Substitutions in a minibinder against a viral AAA-ATPase

The target is an AAA-ATPase from an unclassified Caudoviricetes virus, possibly a single domain of that protein.

Target sequence: MGKHSKPVPERIPGEWRPNTTVVELFGDRQSGKTEMVCRYAYADILFEGRKVVYVSRTHAESREAFHRMRALFAKLPVSPDALDRSFEFRNSGVGTEIRFGDHAKMWFESYRGGGRWRGAHVDTVIFDAFDTVPNRDVLVDVMPALAMSKNPKLVVATCA

Starting minibinder: MKFTEEQIRAVAERLGMSDGVGDVELLESSDDDDNAVQLFRVEYSEDDRPRVAYVVPRTEDNRIIPSFFFGEDAEEKARAYAELYR

Computed backbone of the complex, before any changes:
Amino acid sequence: MGKHSKPVPERIPGEWRPNTTVVELFGDRQSGKTEMVCRYAYADILFEGRKVVYVSRTHAESREAFHRMRALFAKLPVSPDALDRSFEFRNSGVGTEIRFGDHAKMWFESYRGGGRWRGAHVDTVIFDAFDTVPNRDVLVDVMPALAMSKNPKLVVATCA
Amino acid sequence: MKFTEEQIRAVAERLGMSDGVGDVELLESSDDDDNAVQLFRVEYSEDDRPRVAYVVPRTEDNRIIPSFFFGEDAEEKARAYAELYR
């Protein structure tokens, strides 16, 4: 019953501003999608000074992405003192985030958790484990969150 | 609308595909209708290990929207996804 066709992820609604970059990633949980979106965010933070929000199924999964980001930044060929002066890594009960310099920031959220990012202005939204989203109303919040960016980006990673 | 291997390479490189993008190969391109359906194979490296992704691009609002497929069944899934847009 309903098993005759390949699973096909539901299309992301396409009424984005003309300058919006949208990328879809599909694969099972061991395909490296989370590492890929982390590397995407790494470049955004380090080289473009962007504000990035990462959202996944649970706090635990978002904290895994936070640790992956820390590991990526730890590979920079800089002294520990230079790293501490440039980066702030926060992982507490009130929030998980990375700050770099004066402008770049990355929030780590879950689909059922707060939504503080919904009232923020960001440059990149990353939805990981999108197959687990409670409902697609979260997409309605993307446009306002990206509205002030000159180069808005949406990345959606789906286990399929 | 049809995309070039160079455009697909540029998108893959923006994804930060690890140690770099190798060969980008157009595997299929529909010539039968106004809707070009394309499938690309992208070779890349991750921690010095060869990896492959399959890409089904589409156009929305004059921009490329690539769908990347990773993992063991990636080619099969990418082909199935591409067939839905014929």

Every structure and outcome here is computed by a model, and none is measured in an experiment.

Trial 1. What does E60F+F69P do to the starting binder?

Prediction: It underperforms in silico by a wide margin. In the starting design, the baseline for now, binder E60 in strand 3 forms a salt bridge with target R11, and binder F69 in strand 4 packs against target F26. The variant has no reliable modelled pose, so its contacts cannot be read. Phenylalanine cannot form a salt bridge, and proline tends to disrupt strands, so either could be responsible. Neither is kept.

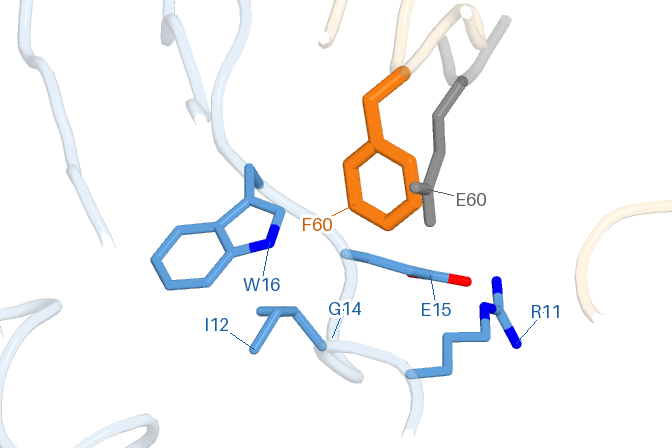
E60F near target R11, I12 and W16, with the old side chain in gray, the new one in orange and target residues in blue. Only one of the repeated predictions is pictured each time, with dashes for its possible hydrogen bonds; the text follows the consensus of the predictions, so the two can differ.

Trial 2. How does G16V, in the binder's first helix, compare with the baseline?

Prediction: The variant outperforms it in silico. Glycine and valine both only graze target R39, so the contacts do not explain the gain. One possibility is that replacing a flexible glycine steadies this part of the binder. G16V enters the baseline.

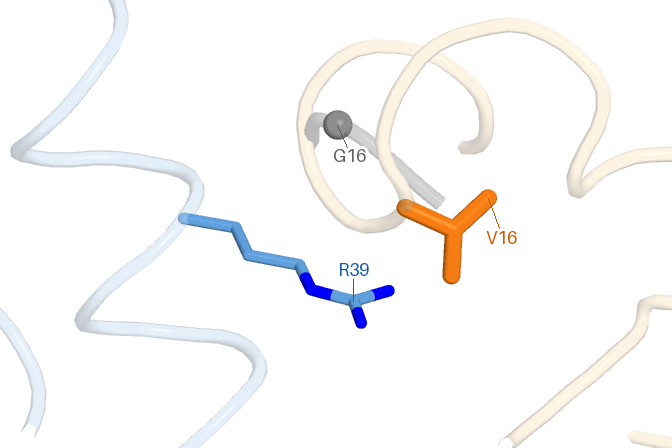
G16V beside target R39.

Trial 3. What happens with S67P+F70W in strand 4?

Prediction: The pair badly underperforms in silico. In the baseline, binder S67 hydrogen-bonds to target E24 and rests against target F26. Binder F70 packs on target L25 and M36 and pairs its backbone with target F26. The model cannot place the variant with confidence. Proline lacks both serine's hydroxyl and a backbone NH, while tryptophan adds bulk, and this trial cannot separate their effects. Both are dropped.

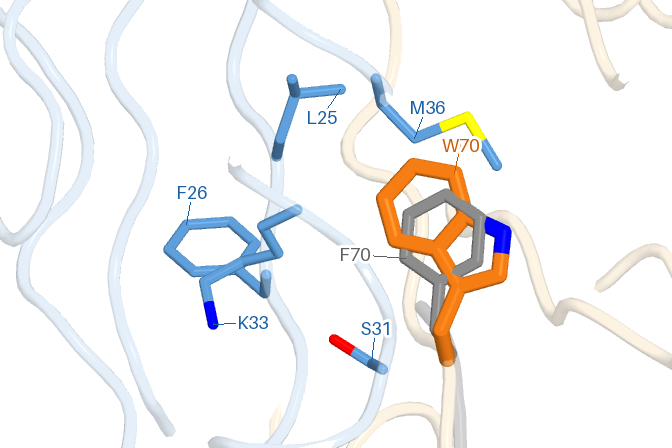
F70W among target L25, F26, S31 and M36.

Trial 4. What does F70W do alone?

Prediction: It also underperforms heavily in silico. Binder W70 retains the packing on target L25 and M36 and the backbone bond to target F26, and it reaches target S31 as well. These contacts give no reason for the loss, though the larger ring may fit awkwardly. F70W is enough to cause a large drop without S67P, and the baseline keeps F70.

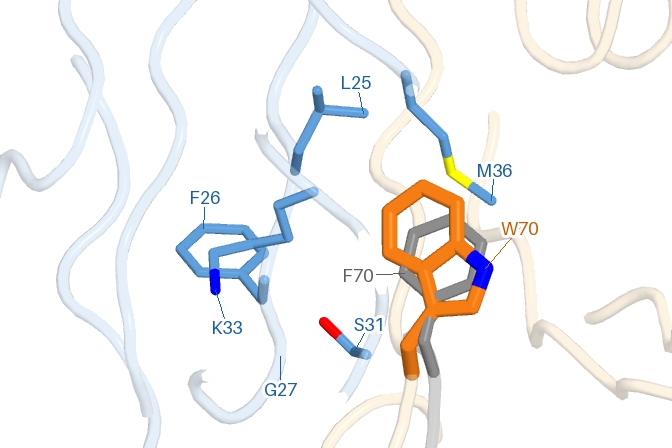
F70W on its own, with target L25, S31, K33 and M36.

Trial 5. How does the binder fare with F68H+K77H?

Prediction: In silico, it underperforms by a large amount. Binder F68, in strand 4, lies on target V23 and L25 and makes backbone hydrogen bonds with target E24 and F26. Histidine keeps those bonds and the L25 contact and adds a bond to the E24 backbone, but it loses V23. In helix 2, binder K77 packs on target A160 and hydrogen-bonds to its backbone, whereas H77 only brushes target S5, P7 and A160.

Elsewhere, binder R63 gains a bond to the backbone of target W16. A polar ring on a hydrophobic patch and the lost lysine bond are both plausible costs. The baseline stands.

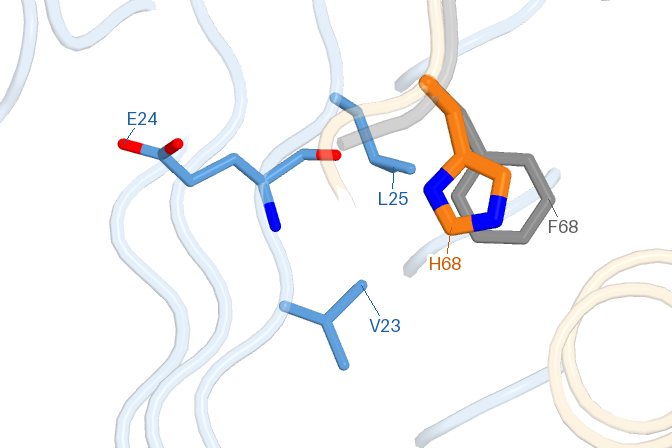
F68H against target V23, E24 and L25.

Trial 6. What is the effect of R14Q+F68V?

Prediction: This variant underperforms in silico. Binder R14, in helix 1, packs on target Y40 and forms salt bridges with target D44 and E48, although it sits near the positive target K153. Neutral glutamine loses the bridges and scarcely reaches Y40. Binder V68 keeps the backbone pairing and target L25 but gives up target V23.

Among other shifts, binder L15 moves from target L25 to V23, and binder D47 gains a salt bridge with target R39. Lost charge pairing, thinner packing or both may explain the decline. Neither substitution is carried forward.

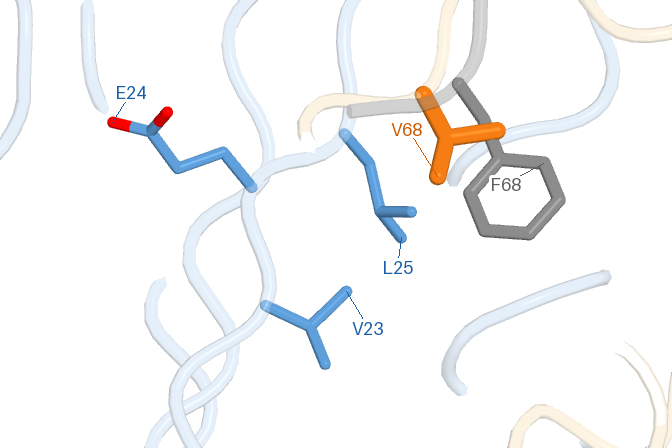
F68V beside target V23, E24 and L25.

Trial 7. Does L15G change the outcome?

Prediction: Yes, it underperforms in silico. Binder L15 extends from helix 1 to pack on target L25, while glycine makes only a glancing contact with target Y40. The likely cost is the loss of hydrophobic packing, perhaps together with a looser helix. Leucine stays.

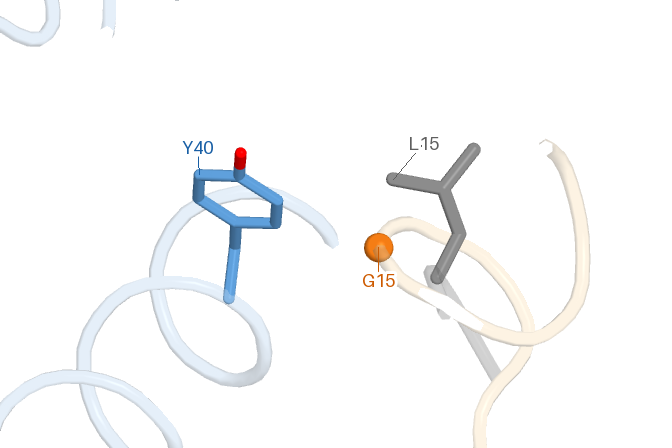
L15G near target Y40, with the old binder superimposed on the new pose.

Trial 8. Where does I64P+A80E leave the design?

Prediction: It outperforms the baseline in silico. At binder position 64 in strand 4, isoleucine and proline both make only light contact with target V22. At position 80 in helix 2, neither alanine nor glutamate has a consistent target contact. The contacts leave the gain unexplained, and it may come from the binder's own shape or surface charge. Both substitutions join the baseline.

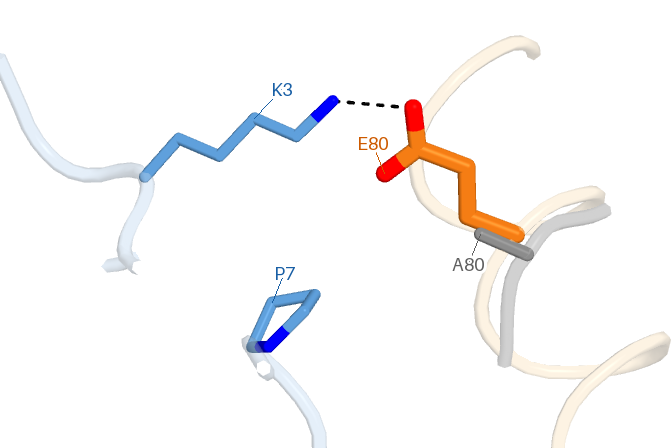
A80E with target K3 and P7.

Trial 9. How does R14Y+E76Q perform?

Prediction: The combination underperforms in silico. In this baseline, binder R14 packs on target Y40 and A43, hydrogen-bonds to the Y40 backbone and forms salt bridges with target D44 and E48. Tyrosine preserves the packing and hydrogen-bonds to target D44 and K153, but the bridges and the bonds to Y40 disappear. In helix 2, E76Q removes a faint contact with target K3.

Binder L15 also loses target M36, and binder M17 loses target R39. The acidic patch may prefer a positive partner, although R14Y is not tested alone. The baseline is unchanged.

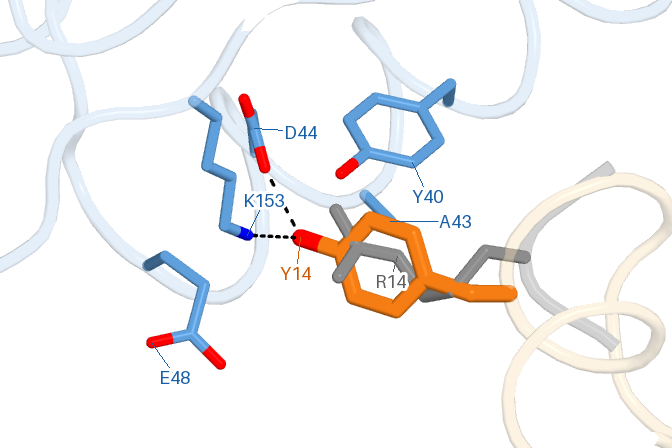
R14Y among target Y40, A43, D44, E48 and K153.

Trial 10. What follows from F70A?

Prediction: It is roughly level with the baseline in silico. Alanine gives up the packing on target L25 and M36 but keeps the backbone bond to target F26. Binder E72 gains a hydrogen bond involving backbone with target D28, while binder F68 loses target V23. Taken with F70W, this suggests that position 70 tolerates a smaller side chain more readily than a larger one, and that its ring is dispensable. With no clear gain, F70 remains.

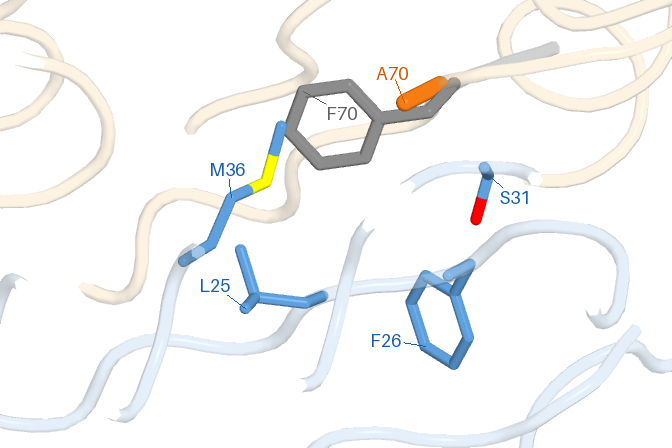
F70A near target L25, F26, S31 and M36.

Trial 11. What comes of E46F+R63M?

Prediction: Together they outperform the baseline in silico. Binder E46, in strand 2, has no lasting target contact, whereas phenylalanine packs against target G32, E35, M36 and R39. The ring can cover methionine and the hydrocarbon portions of the charged side chains, and it removes a negative charge near target E35. In strand 4, binder R63 lies on target W16 and T20, while methionine lies on T20 and the hydrophobic V22.

Binder V16 also gains a hydrogen bond involving backbone with target R39. Better nonpolar packing is a reasonable explanation, though the credit cannot be divided. Both substitutions are carried forward.

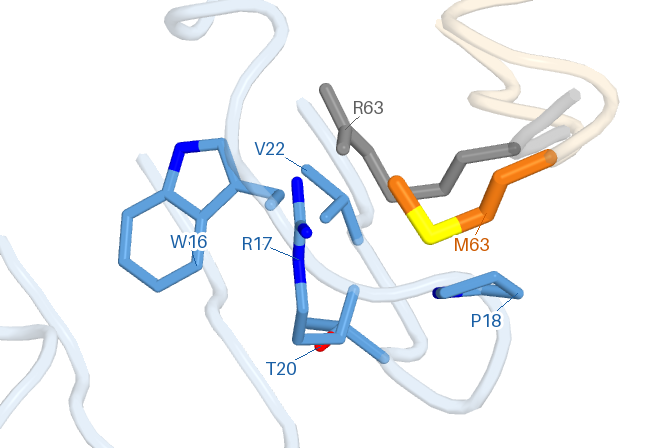
R63M with target W16, T20 and V22.

Trial 12. What does R14L+R58M do?

Prediction: It underperforms sharply in silico. Binder L14 loses arginine's salt bridges with target D44 and E48, its bond to the target Y40 backbone and its packing on target A43, leaving only a slight touch on Y40. In strand 3, binder R58 forms a salt bridge with target E24 while lying near the like-charged target R11. Methionine loses that bridge and only skims R11. Relieving repulsion apparently does not make up for the lost attractions. Both arginines stay.

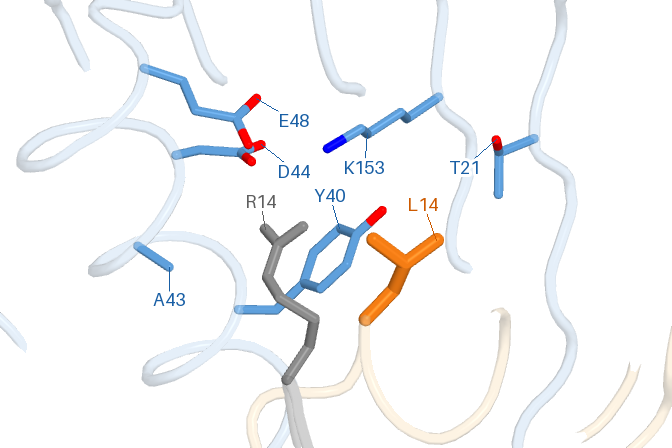
R14L near target Y40, A43, D44, E48 and K153.

Trial 13. How does R14K+F46M compare?

Prediction: In silico, it about matches the baseline. Binder K14 still packs on target Y40, bonds to its backbone and forms a salt bridge with target D44, but no longer reaches target A43 or E48. Binder M46 holds on to target M36 and R39 while releasing G32 and E35. Binder Y81 gains contact with target P7. Keeping a positive charge at 14 and a hydrophobic group at 46 seems to preserve most of what matters. The baseline retains R14 and F46.

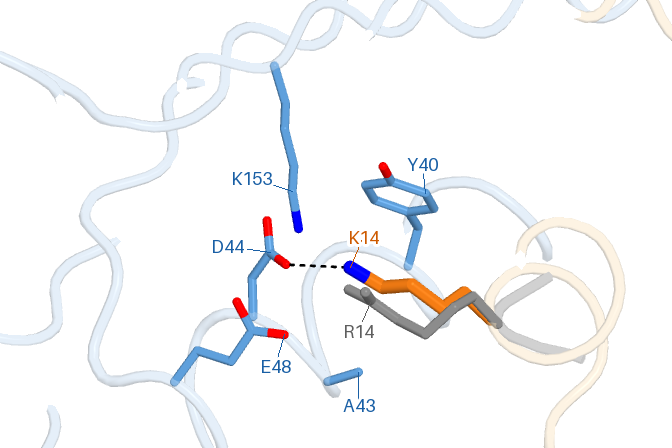
R14K facing target Y40, D44, E48 and K153.

Trial 14. What happens with R14K+L15K?

Prediction: The variant greatly underperforms in silico. Binder L15 sits on target L25, M36 and Y40, but K15 lies against target T21 and V23, close to the like-charged K153. Binder K14 now has no salt bridge and hardly meets target Y40.

Helix 1 appears to shift: binder V11 leaves target V23, binder V16 and M17 lose target R39, and binder E13 and S18 gain bonds with target Y40. Since R14K is tolerated alongside F46M, suspicion falls on L15K, which puts a charge in a hydrophobic position. Neither is kept.

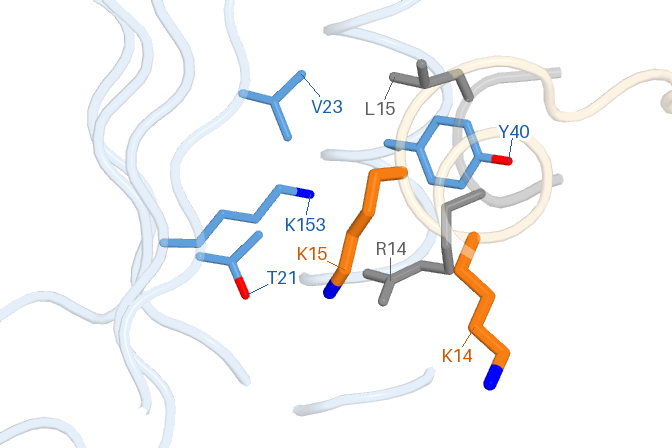
R14K+L15K with target T21, V23, Y40 and K153, the old binder overlaid on the new pose.

Trial 15. What is the result of D48G+P66F?

Prediction: The pair outperforms the baseline in silico. Binder position 48, in a loop, makes no regular target contact as either aspartate or glycine. In strand 4, binder P66 makes a backbone hydrogen bond with target E24. Phenylalanine keeps it, adds backbone bonding with target V22 and packs on target T21.

Binder P64 now also pairs with target V22, and binder F70 reaches target S31, while binder S67 loses its packing on target F26. Unlike proline, phenylalanine has a backbone NH to donate, which plausibly extends the strand pairing, although D48G may contribute too. Both substitutions are kept.

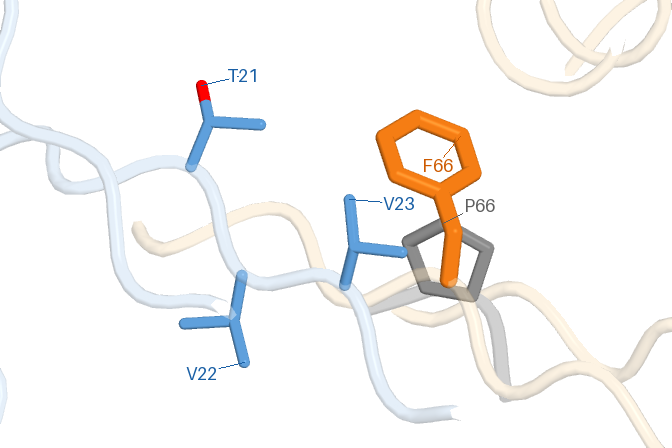
P66F alongside target T21, V22 and V23.

The best design overall carries G16V+E46F+D48G+R63M+I64P+P66F+A80E. It far outperforms the starting binder in silico, and its interface is predicted with confidence.

Final minibinder: MKFTEEQIRAVAERLVMSDGVGDVELLESSDDDDNAVQLFRVEYSFDGRPRVAYVVPRTEDNMPIFSFFFGEDAEEKAREYAELYR

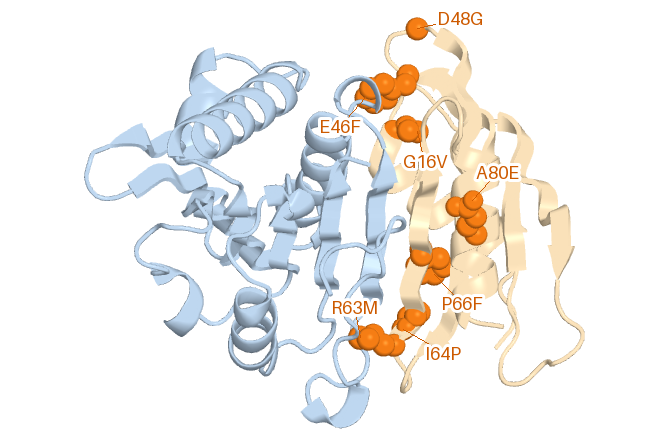
The whole final complex, with the target in pale blue, the binder in pale orange and side chains that differ from the start as orange spheres.

The predictions favor a binder whose strand 4 pairs with the target strand from V22 to F26, through backbone bonds at binder positions 64, 66, 68 and 70. Along it, the favored design places hydrophobic side chains at 63 and 65 against target V22, and aromatic rings at 66, 68 and 69 against target T21, V23, L25 and F26. Position 70 accepts phenylalanine or alanine.

Beside that strand, the predictions favor leucine at binder 15 for target L25, M36 and Y40, valine over glycine at 16, and phenylalanine or methionine at 46 for target M36 and R39. Around these contacts, the favored design complements the target's charges: a positive side chain at binder 14 for target D44 and, with arginine, E48, along with binder R58 for target E24 and binder E60 for target R11. Binder K77 bonds to the backbone of target A160.

The clearest things to avoid are tryptophan at binder 70 and glycine at 15. On the weaker evidence of paired substitutions, the predictions also disfavor lysine at 15, neutral residues at 14, histidine or valine at 68, histidine at 77, loss of the salt bridges at 58 or 60, and proline at 67 or 69, even though the best design has proline at 64.